User: The target is 50S ribosomal protein L25 from an Alphaproteobacteria bacterium: MSEIKFNSNLRENAGKGAARACRREGRIPAVIYGGKKDAVNISLHPVELEKALDLADFYKSVITVSVNGKNEKVICKDVQFHPVSDMPIHVDFLRK

The starting binder is a nanobody: QVQLVESGGGLVQAGGTLKLSCAASGSTSGIKAMAWYRQAPGKQRELVASIYRGGDTLYADSVKGRFTISKDNAENTLYLRMNSLKPEDTAVYYCKARITERKEIDHYWGQGTQVTVSS

Predicted complex (target, then binder):
Amino acid sequence: MSEIKFNSNLRENAGKGAARACRREGRIPAVIYGGKKDAVNISLHPVELEKALDLADFYKSVITVSVNGKNEKVICKDVQFHPVSDMPIHVDFLRK
Amino acid sequence: QVQLVESGGGLVQAGGTLKLSCAASGSTSGIKAMAWYRQAPGKQRELVASIYRGGDTLYADSVKGRFTISKDNAENTLYLRMNSLKPEDTAVYYCKARITERKEIDHYWGQGTQVTVSS
């Protein structure tokens, strides 16, 4: 079974401006929520996300996301794609 | 249903150039992204480069500056131009297409073309 792991950077700022800045730096903004914890805003590496999207059953897979050296087990709940370019532009993760 | 057929592989000396082609046929209108992957003997398949339907590209660090992915939408053909080839680039190269629809992801793979880079 292929293991999906994302290395991520914590984003201290949220909102449309912060998300656009993240994409301008070549990263994909994402959020981790649920699990009776506060939501965490992160950024992902596009190569890592592309490899994961190319795996069968991506949306059903349990994913490990590393945030500040700590691993979170999550499921991908949604990937937003740009309507013109079809690039991924935001990812929602739900804590497992 | 999508079929992918790679061509253009072969034997080349280090420092050389090859251009791979991947002809896509069938129900190609739903393809959102195409990619080249490669697999060296005894290694896992790894992403080399991707191109999105809108033309944006993505490269693995190991090939940046040496390889160029492109596509011809009129001919439904994906290309990989490989310059400055190294023995480490020796692998079977696979063409890959992804169709994404309402959280459903369908994957199509070619059968591969061998690239061998001699030292």
């Amino acid at each position: 079974m292929s293991e999906i792991k994302f290395n991520s950077n914590l984003r201290e700022n949220a909102g449309k401006g912060a998300a656009r800045a993240c994409r301008r730096e070549g990263r994909i903004p994402a959020v981790i929520y649920g699990g009776k914890k506060d939501a965490v805003n992160i950024s992902l590496h596009p190569v890592e996300l592309e490899k994961a999207l190319d795996l069968a059953d991506f949306y059903k897979s349990v994913i490990t996301v590393s945030v500040n050296g700590k691993n979170e087990k999550v499921i991908c709940k949604d990937v937003q794609f740009h309507p013109v370019s079809d690039m991924p532009i935001h990812v929602d993760f739900l804590r497992k | 249903q999508v079929q992918l057929v790679e061509s253009g592989g072969g034997l080349v000396q280090a420092g050389g150039t090859l251009k791979l082609s991947c002809a896509a046929s069938g129900s190609t209108s739903g393809i959102k992204a195409m990619a080249w992957y490669r697999q060296a003997p005894g290694k896992q398949r790894e992403l080399v480069a991707s191109i999105y339907r809108g033309g944006d590209t993505l490269y693995a660090d190991s090939v940046k500056g040496r390889f160029t992915i492109s596509k011809d939408n009129a001919e439904n053909t994906l290309y990989l131009r490989m310059n400055s080839l190294k023995p480490e680039d020796t692998a079977v190269y696979y063409c890959k297409a992804r169709i994404t629809e309402r959280k459903e992801i369908d994957h199509y793979w070619g059968q591969g073309t061998q690239v061998t880079v001699s030292s």

Where do they meet?

Advisor: Numbering each chain sequentially, the site spans the target's helical Pro46 to Tyr59 region, a strand bearing Lys77, Asp78 and Phe81, and the Val84 to Pro88 loop. All structures and outcomes here are computed, with no experimental check.

User: Each step mutates the best design so far, beginning with Gly54Asn/Gly55Asp in the binder's CDR2. Gly54 hydrogen-bonds backbone to backbone with target Ser85; Gly55 has no lasting contact. Is predicted binding up, down or flat?

Advisor: Down, in the prediction, with no reliable pose. The loop may need glycine's flexibility.

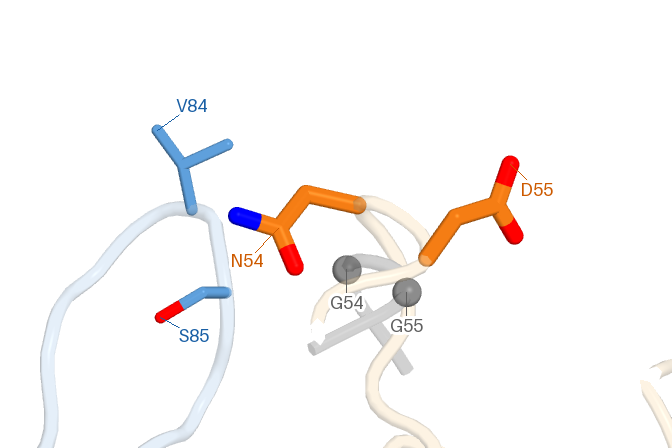
Gly54Asn/Gly55Asp near target Val84 and Ser85, with old side chains gray, new ones orange and target residues blue. Only one of the repeated predictions is pictured each time, with dashes for its possible hydrogen bonds; a bond that most other predictions lack is treated as absent in the text.

User: Binder Asp56 rests on target Met87, and CDR3's Thr100 on target Phe81. Should we expect Asp56Gly/Thr100Ile to help?

Advisor: No, expect no meaningful change. Ile100 still meets Phe81, while Gly56 lets go of Met87, suggesting that contact matters little.

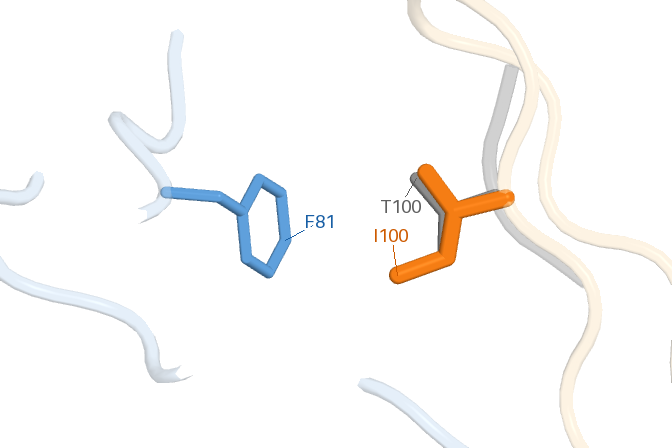
Thr100Ile beside target Phe81.

User: Binder Tyr52 hydrogen-bonds to target Glu50 and lies against Met87 and Pro88; binder Tyr59 grazes target Val47. Is Tyr52Val/Tyr59Trp predicted to hold more firmly?

Advisor: No, far less firmly in the prediction, and the pose is uncertain. Valine lacks the ring's reach and hydrogen bond, though Trp59 could also be responsible.

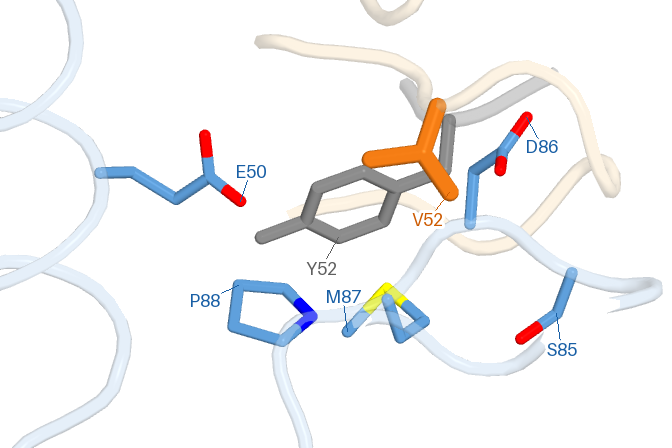
Tyr52Val near target Glu50, Met87 and Pro88.

User: Binder Leu58, in CDR2, covers target Pro46, Val47 and Glu50, while Thr100 touches target Phe81. What affinity change is expected for Leu58Met/Thr100Lys?

Advisor: A large predicted decrease, without a dependable pose. Flexible methionine may fit this patch less snugly than branched leucine.

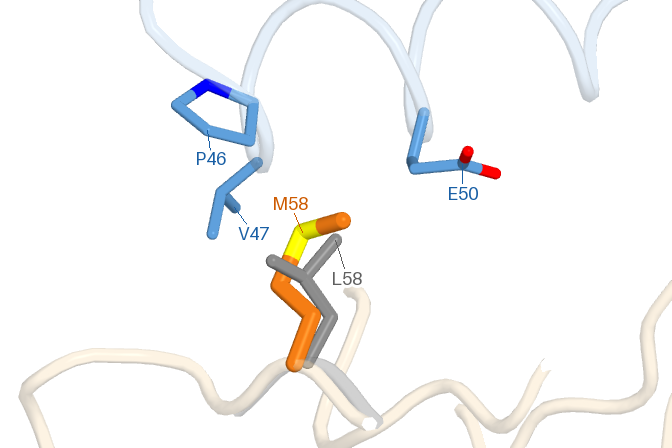
Leu58Met beside target Pro46, Val47 and Glu50.

User: Binder Arg53 brushes target Ser85 and Asp86. CDR3's Arg98 forms salt bridges with target Glu50 and Asp54 and touches Leu53. Would Arg53Lys/Arg98Glu be expected to raise or lower binding?

Advisor: It is predicted to lower it sharply, and no convincing pose emerges. Glu98 would face two acidic side chains, so repulsion is plausible.

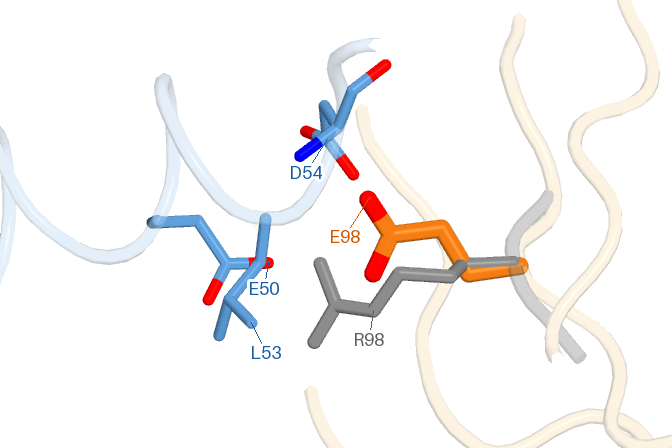
Arg98Glu, overlaid on the earlier pose, with target Glu50, Leu53 and Asp54.

User: CDR1's Ala33 skims target Glu50, and binder Leu58 covers the Pro46 patch. Ala33Asp/Leu58Tyr: up, down or flat?

Advisor: Far down, by prediction, with placement unresolved. Aspartate might repel Glu50, and tyrosine might crowd the helix.

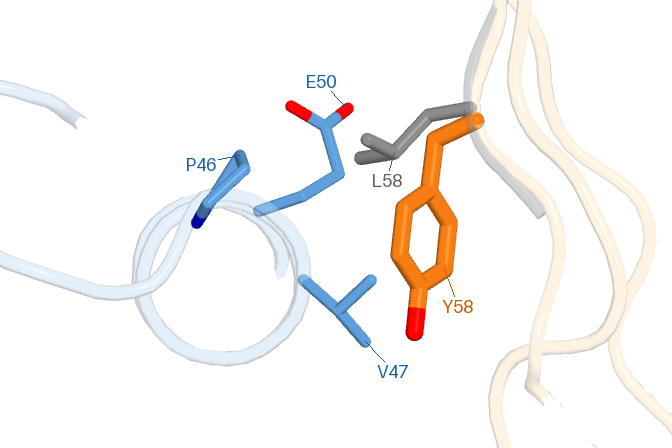
Leu58Tyr, overlaid on the earlier pose, with target Pro46, Val47 and Glu50.

User: Would Gly54Asp/Leu58Ala improve things? It changes the binder residues touching target Ser85 and the Pro46 patch.

Advisor: No, expect a steep decline, with no trustworthy pose. Alanine would leave the patch exposed, and aspartate may strain the loop.

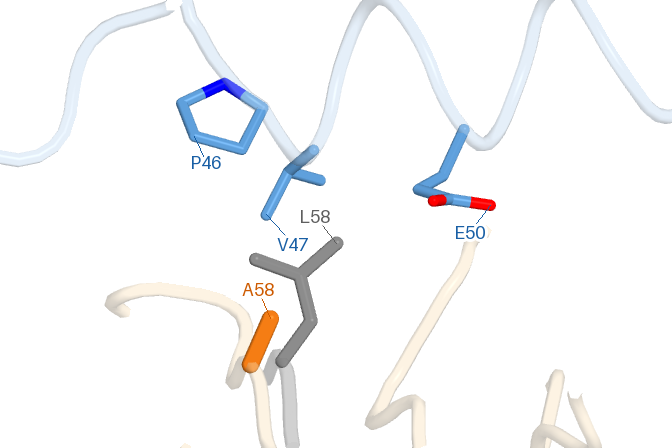
Leu58Ala beside target Pro46, Val47 and Glu50.

User: CDR3's Lys103 lies against target Tyr59 and Asp78 and hydrogen-bonds to Lys77's backbone. With Leu58 also replaced at its patch, is Leu58Tyr/Lys103Leu expected to grip better?

Advisor: No, the predicted grip is much weaker and the pose unsettled. Leucine's side chain cannot hydrogen-bond, but Tyr58 may explain the loss too.

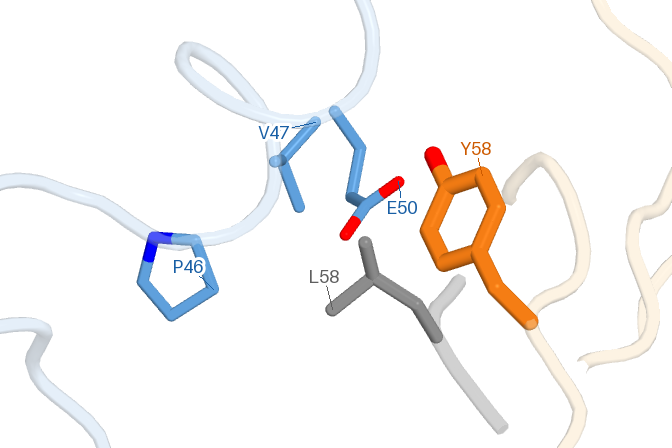
Leu58Tyr beside target Pro46, Val47 and Glu50.

User: What is expected of Tyr52Trp/Thr100Lys? Binder Tyr52 spans target Glu50, Met87 and Pro88; Thr100 meets target Phe81.

Advisor: An increase in predicted affinity, making this the best design so far. Trp52 keeps tyrosine's contacts, including the hydrogen bond, and adds target Asp86. Lys100 leaves Phe81, so the larger ring is the likelier cause, though it is not tested alone.

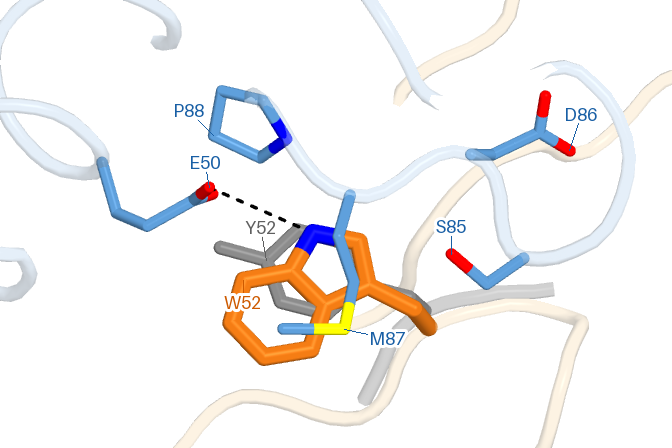
Tyr52Trp with target Glu50, Asp86, Met87 and Pro88.

User: Binder Arg98 bridges target Glu50 and Asp54, and Arg102 leans on target Phe81. Is Arg98Pro/Arg102Phe predicted to raise or lower binding?

Advisor: Expect it to fall greatly, with no credible pose. Proline forfeits the salt bridges and may distort CDR3.

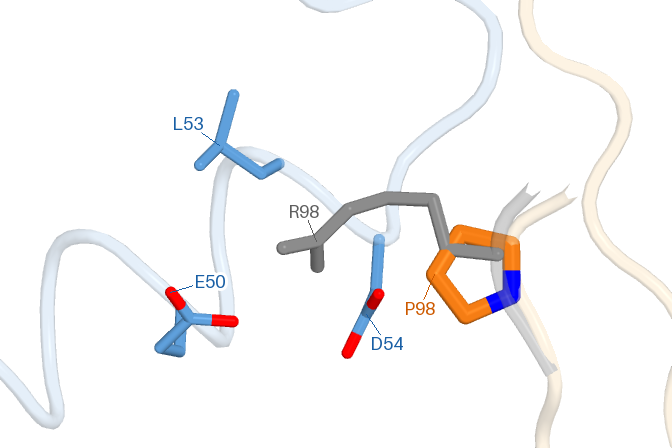
Arg98Pro, overlaid on the earlier pose, with target Glu50, Leu53 and Asp54.

User: Tyr59Trp/Arg98Lys alters the binder's light touch on target Val47 and its bridges to Glu50 and Asp54. Up, down or flat?

Advisor: Predicted far down, with a doubtful pose. Lysine keeps the charge but may not span both acids as arginine's forked tip does. Trp59, shared with an earlier large drop, clouds that inference.

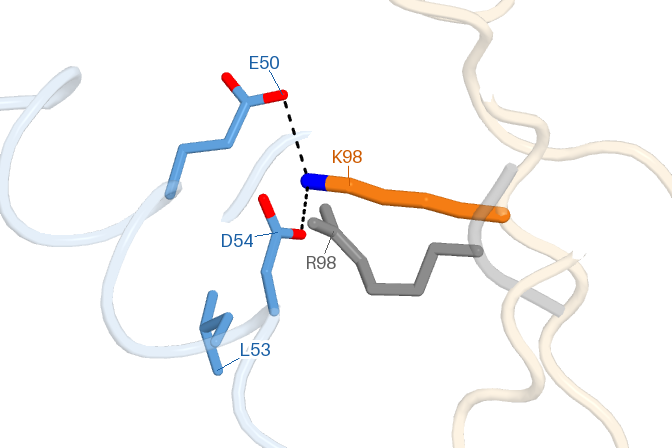
Arg98Lys with target Glu50, Leu53 and Asp54.

User: In CDR3, Glu104 grazes target Tyr59; His107 hydrogen-bonds to target Asp54's backbone and touches Leu55 and Ala56. Should Glu104Arg/His107Asn help?

Advisor: No, expect a decline. Arg104 remains peripheral. Asn107 keeps the hydrogen bond but loses Leu55 and Ala56, suggesting that nonpolar coverage matters here.

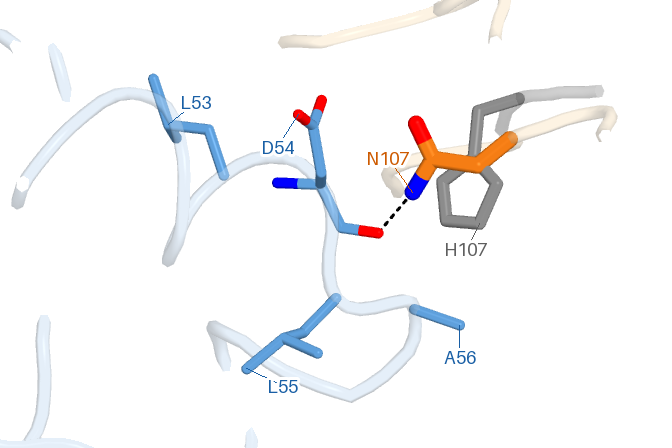
His107Asn beside target Asp54, Leu55 and Ala56.

User: Neither binder Gly30, in CDR1, nor Lys100 has a steady contact. Is Gly30Ser/Lys100Ile expected to hold more firmly?

Advisor: No, about as firmly, by prediction. Ser30 stays free and Ile100 reaches target Phe81, but binder Trp52 and His107 lose hydrogen bonds, perhaps offsetting that.

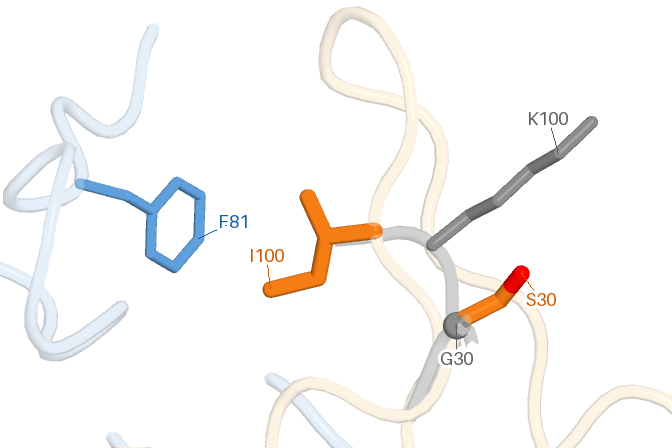
Gly30Ser/Lys100Ile with target Phe81.

User: What change is expected for Lys100Ile/His107Leu? Binder Lys100 is unengaged, and His107 sits at target Asp54, Leu55 and Ala56.

Advisor: A large predicted increase, so this becomes the best design so far. Leu107 covers all three without hydrogen-bonding, Ile100 meets target Phe81, and binder Lys103 regains target Tyr59 and Lys77. Since Ile100 has brought no gain in other pairings, leucine's nonpolar fit probably contributes most.

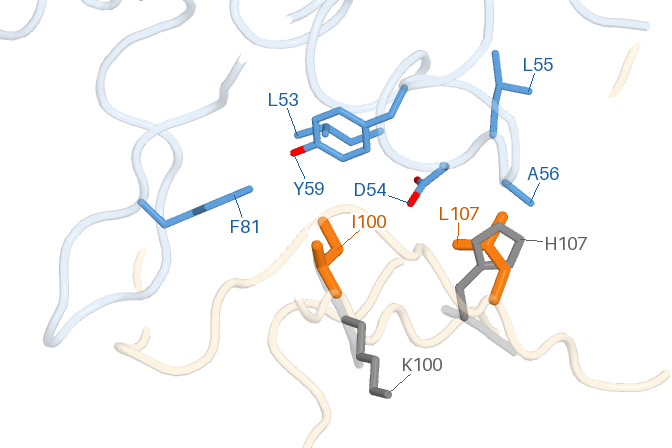
Lys100Ile/His107Leu with target Asp54, Leu55, Ala56 and Phe81.

User: CDR2's Ser50 just reaches target Glu50, and binder Leu58 covers the Pro46 patch. Would Ser50Asp/Leu58Gly be expected to raise or lower binding?

Advisor: It is predicted to lower it substantially, leaving the pose unclear. The pair puts an acid near Glu50 and strips away hydrophobic cover; either could hurt.

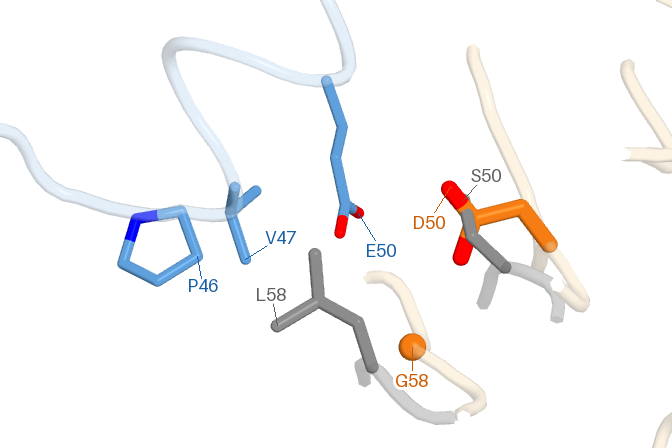
Ser50Asp/Leu58Gly near target Pro46, Val47 and Glu50.

User: Binder Ile100 touches target Phe81, and Lys103 holds target Tyr59 and Lys77's backbone. Ile100Leu/Lys103Ala: up, down or flat?

Advisor: Down, in the prediction. Leu100 leaves Phe81, and Ala103 only brushes Tyr59. Binder Glu101 and Arg102 take up Phe81, apparently without making up the loss.

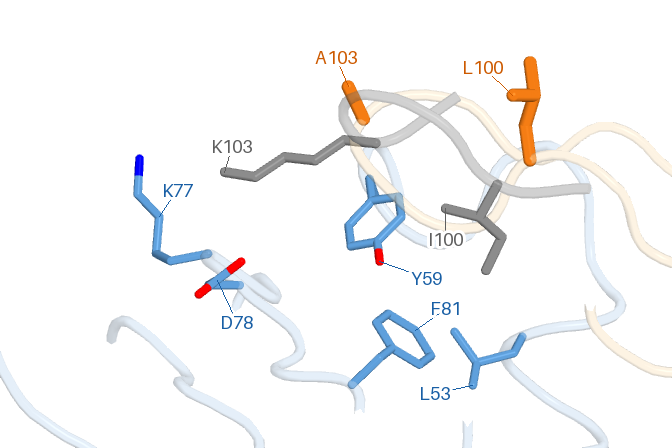
Ile100Leu/Lys103Ala with target Tyr59, Lys77 and Phe81.

User: Binder Gly54 pairs with target Ser85's backbone, and Lys103 with Lys77's. Should Gly54Asn/Lys103Ser improve predicted binding?

Advisor: No, expect a large decline. Asn54 touches Ser85 without the backbone bond, Ser103 loses Lys77, and binder Ile105 slips off target Ala56 and Phe58. Both loops seem less well anchored.

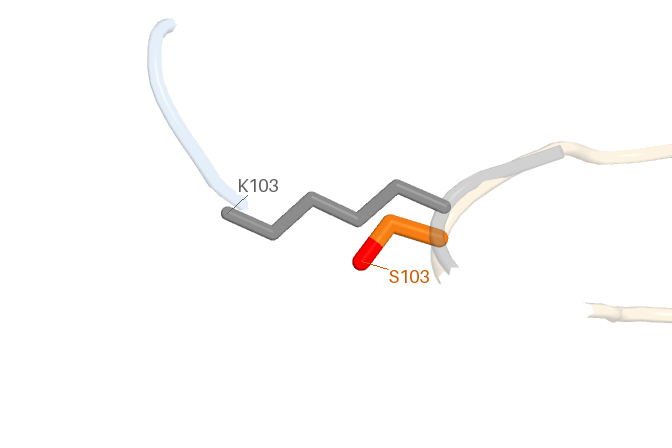
Lys103Ser, with the old binder overlaid on the new pose and no target residue close enough to draw.

User: Binder Trp52 spans target Glu50 and Asp86 to Pro88; Leu107 covers target Asp54 to Ala56. Is Trp52Tyr/Leu107Asn predicted to hold more firmly?

Advisor: No, far less firmly, as modelled. Tyr52 loses Asp86, while Asn107 trades Leu55 and Ala56 for backbone hydrogen bonds to target Leu53 and Asp54. Those bonds appear a poor substitute for lost packing.

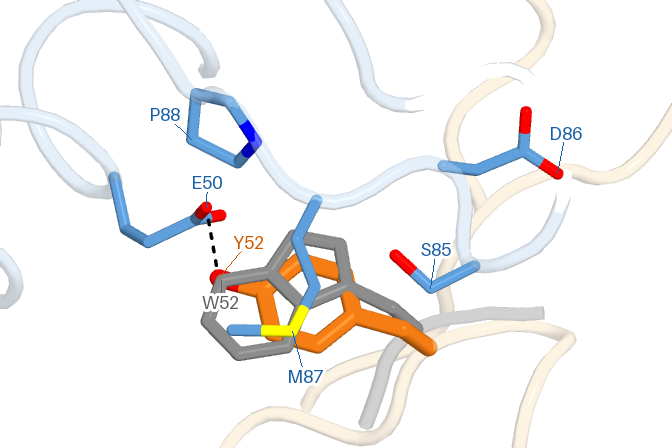
Trp52Tyr with target Glu50, Asp86, Met87 and Pro88.

User: Which design is best overall?

Advisor: The one carrying Tyr52Trp/Thr100Ile/His107Leu: QVQLVESGGGLVQAGGTLKLSCAASGSTSGIKAMAWYRQAPGKQRELVASIWRGGDTLYADSVKGRFTISKDNAENTLYLRMNSLKPEDTAVYYCKARIIERKEIDLYWGQGTQVTVSS

It is predicted to bind far better than the start, with moderate confidence in its interface.

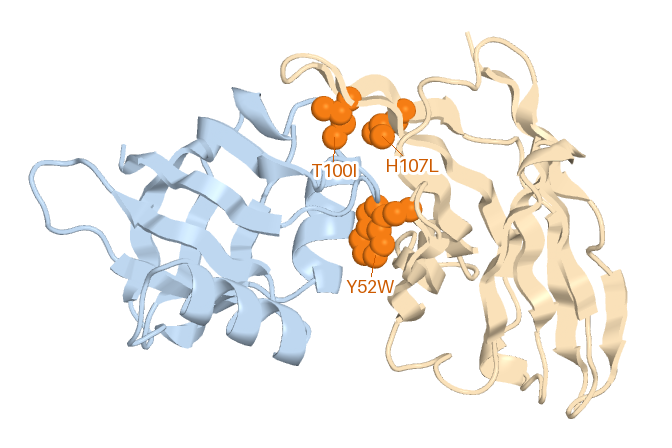
The final complex, target pale blue and binder pale orange, with changed side chains as orange spheres.

User: What does this target want from a binder?

Advisor: The predictions favor positive charge facing the target's acidic helix: binder Arg98 bridging Glu50 and Asp54, with Lys96 and framework Tyr37 also engaging Asp54. Around that, they favor binder Trp52 between target Glu50 and Pro88, Leu58 on target Pro46 and Val47, and Leu107 on target Leu55 and Ala56. Binder Ile105 adds nonpolar contact, and Ile100 suits target Phe81, though that position seems more tolerant. Binder Gly54 and Lys103 supply hydrogen bonds to the target's backbone.

They disfavor acids near target Glu50, asparagine at binder position 107, a small residue at 52, and replacing binder Gly54, Leu58, Arg98 or Lys103. Because the mutations come in pairs, each single-position preference remains an inference.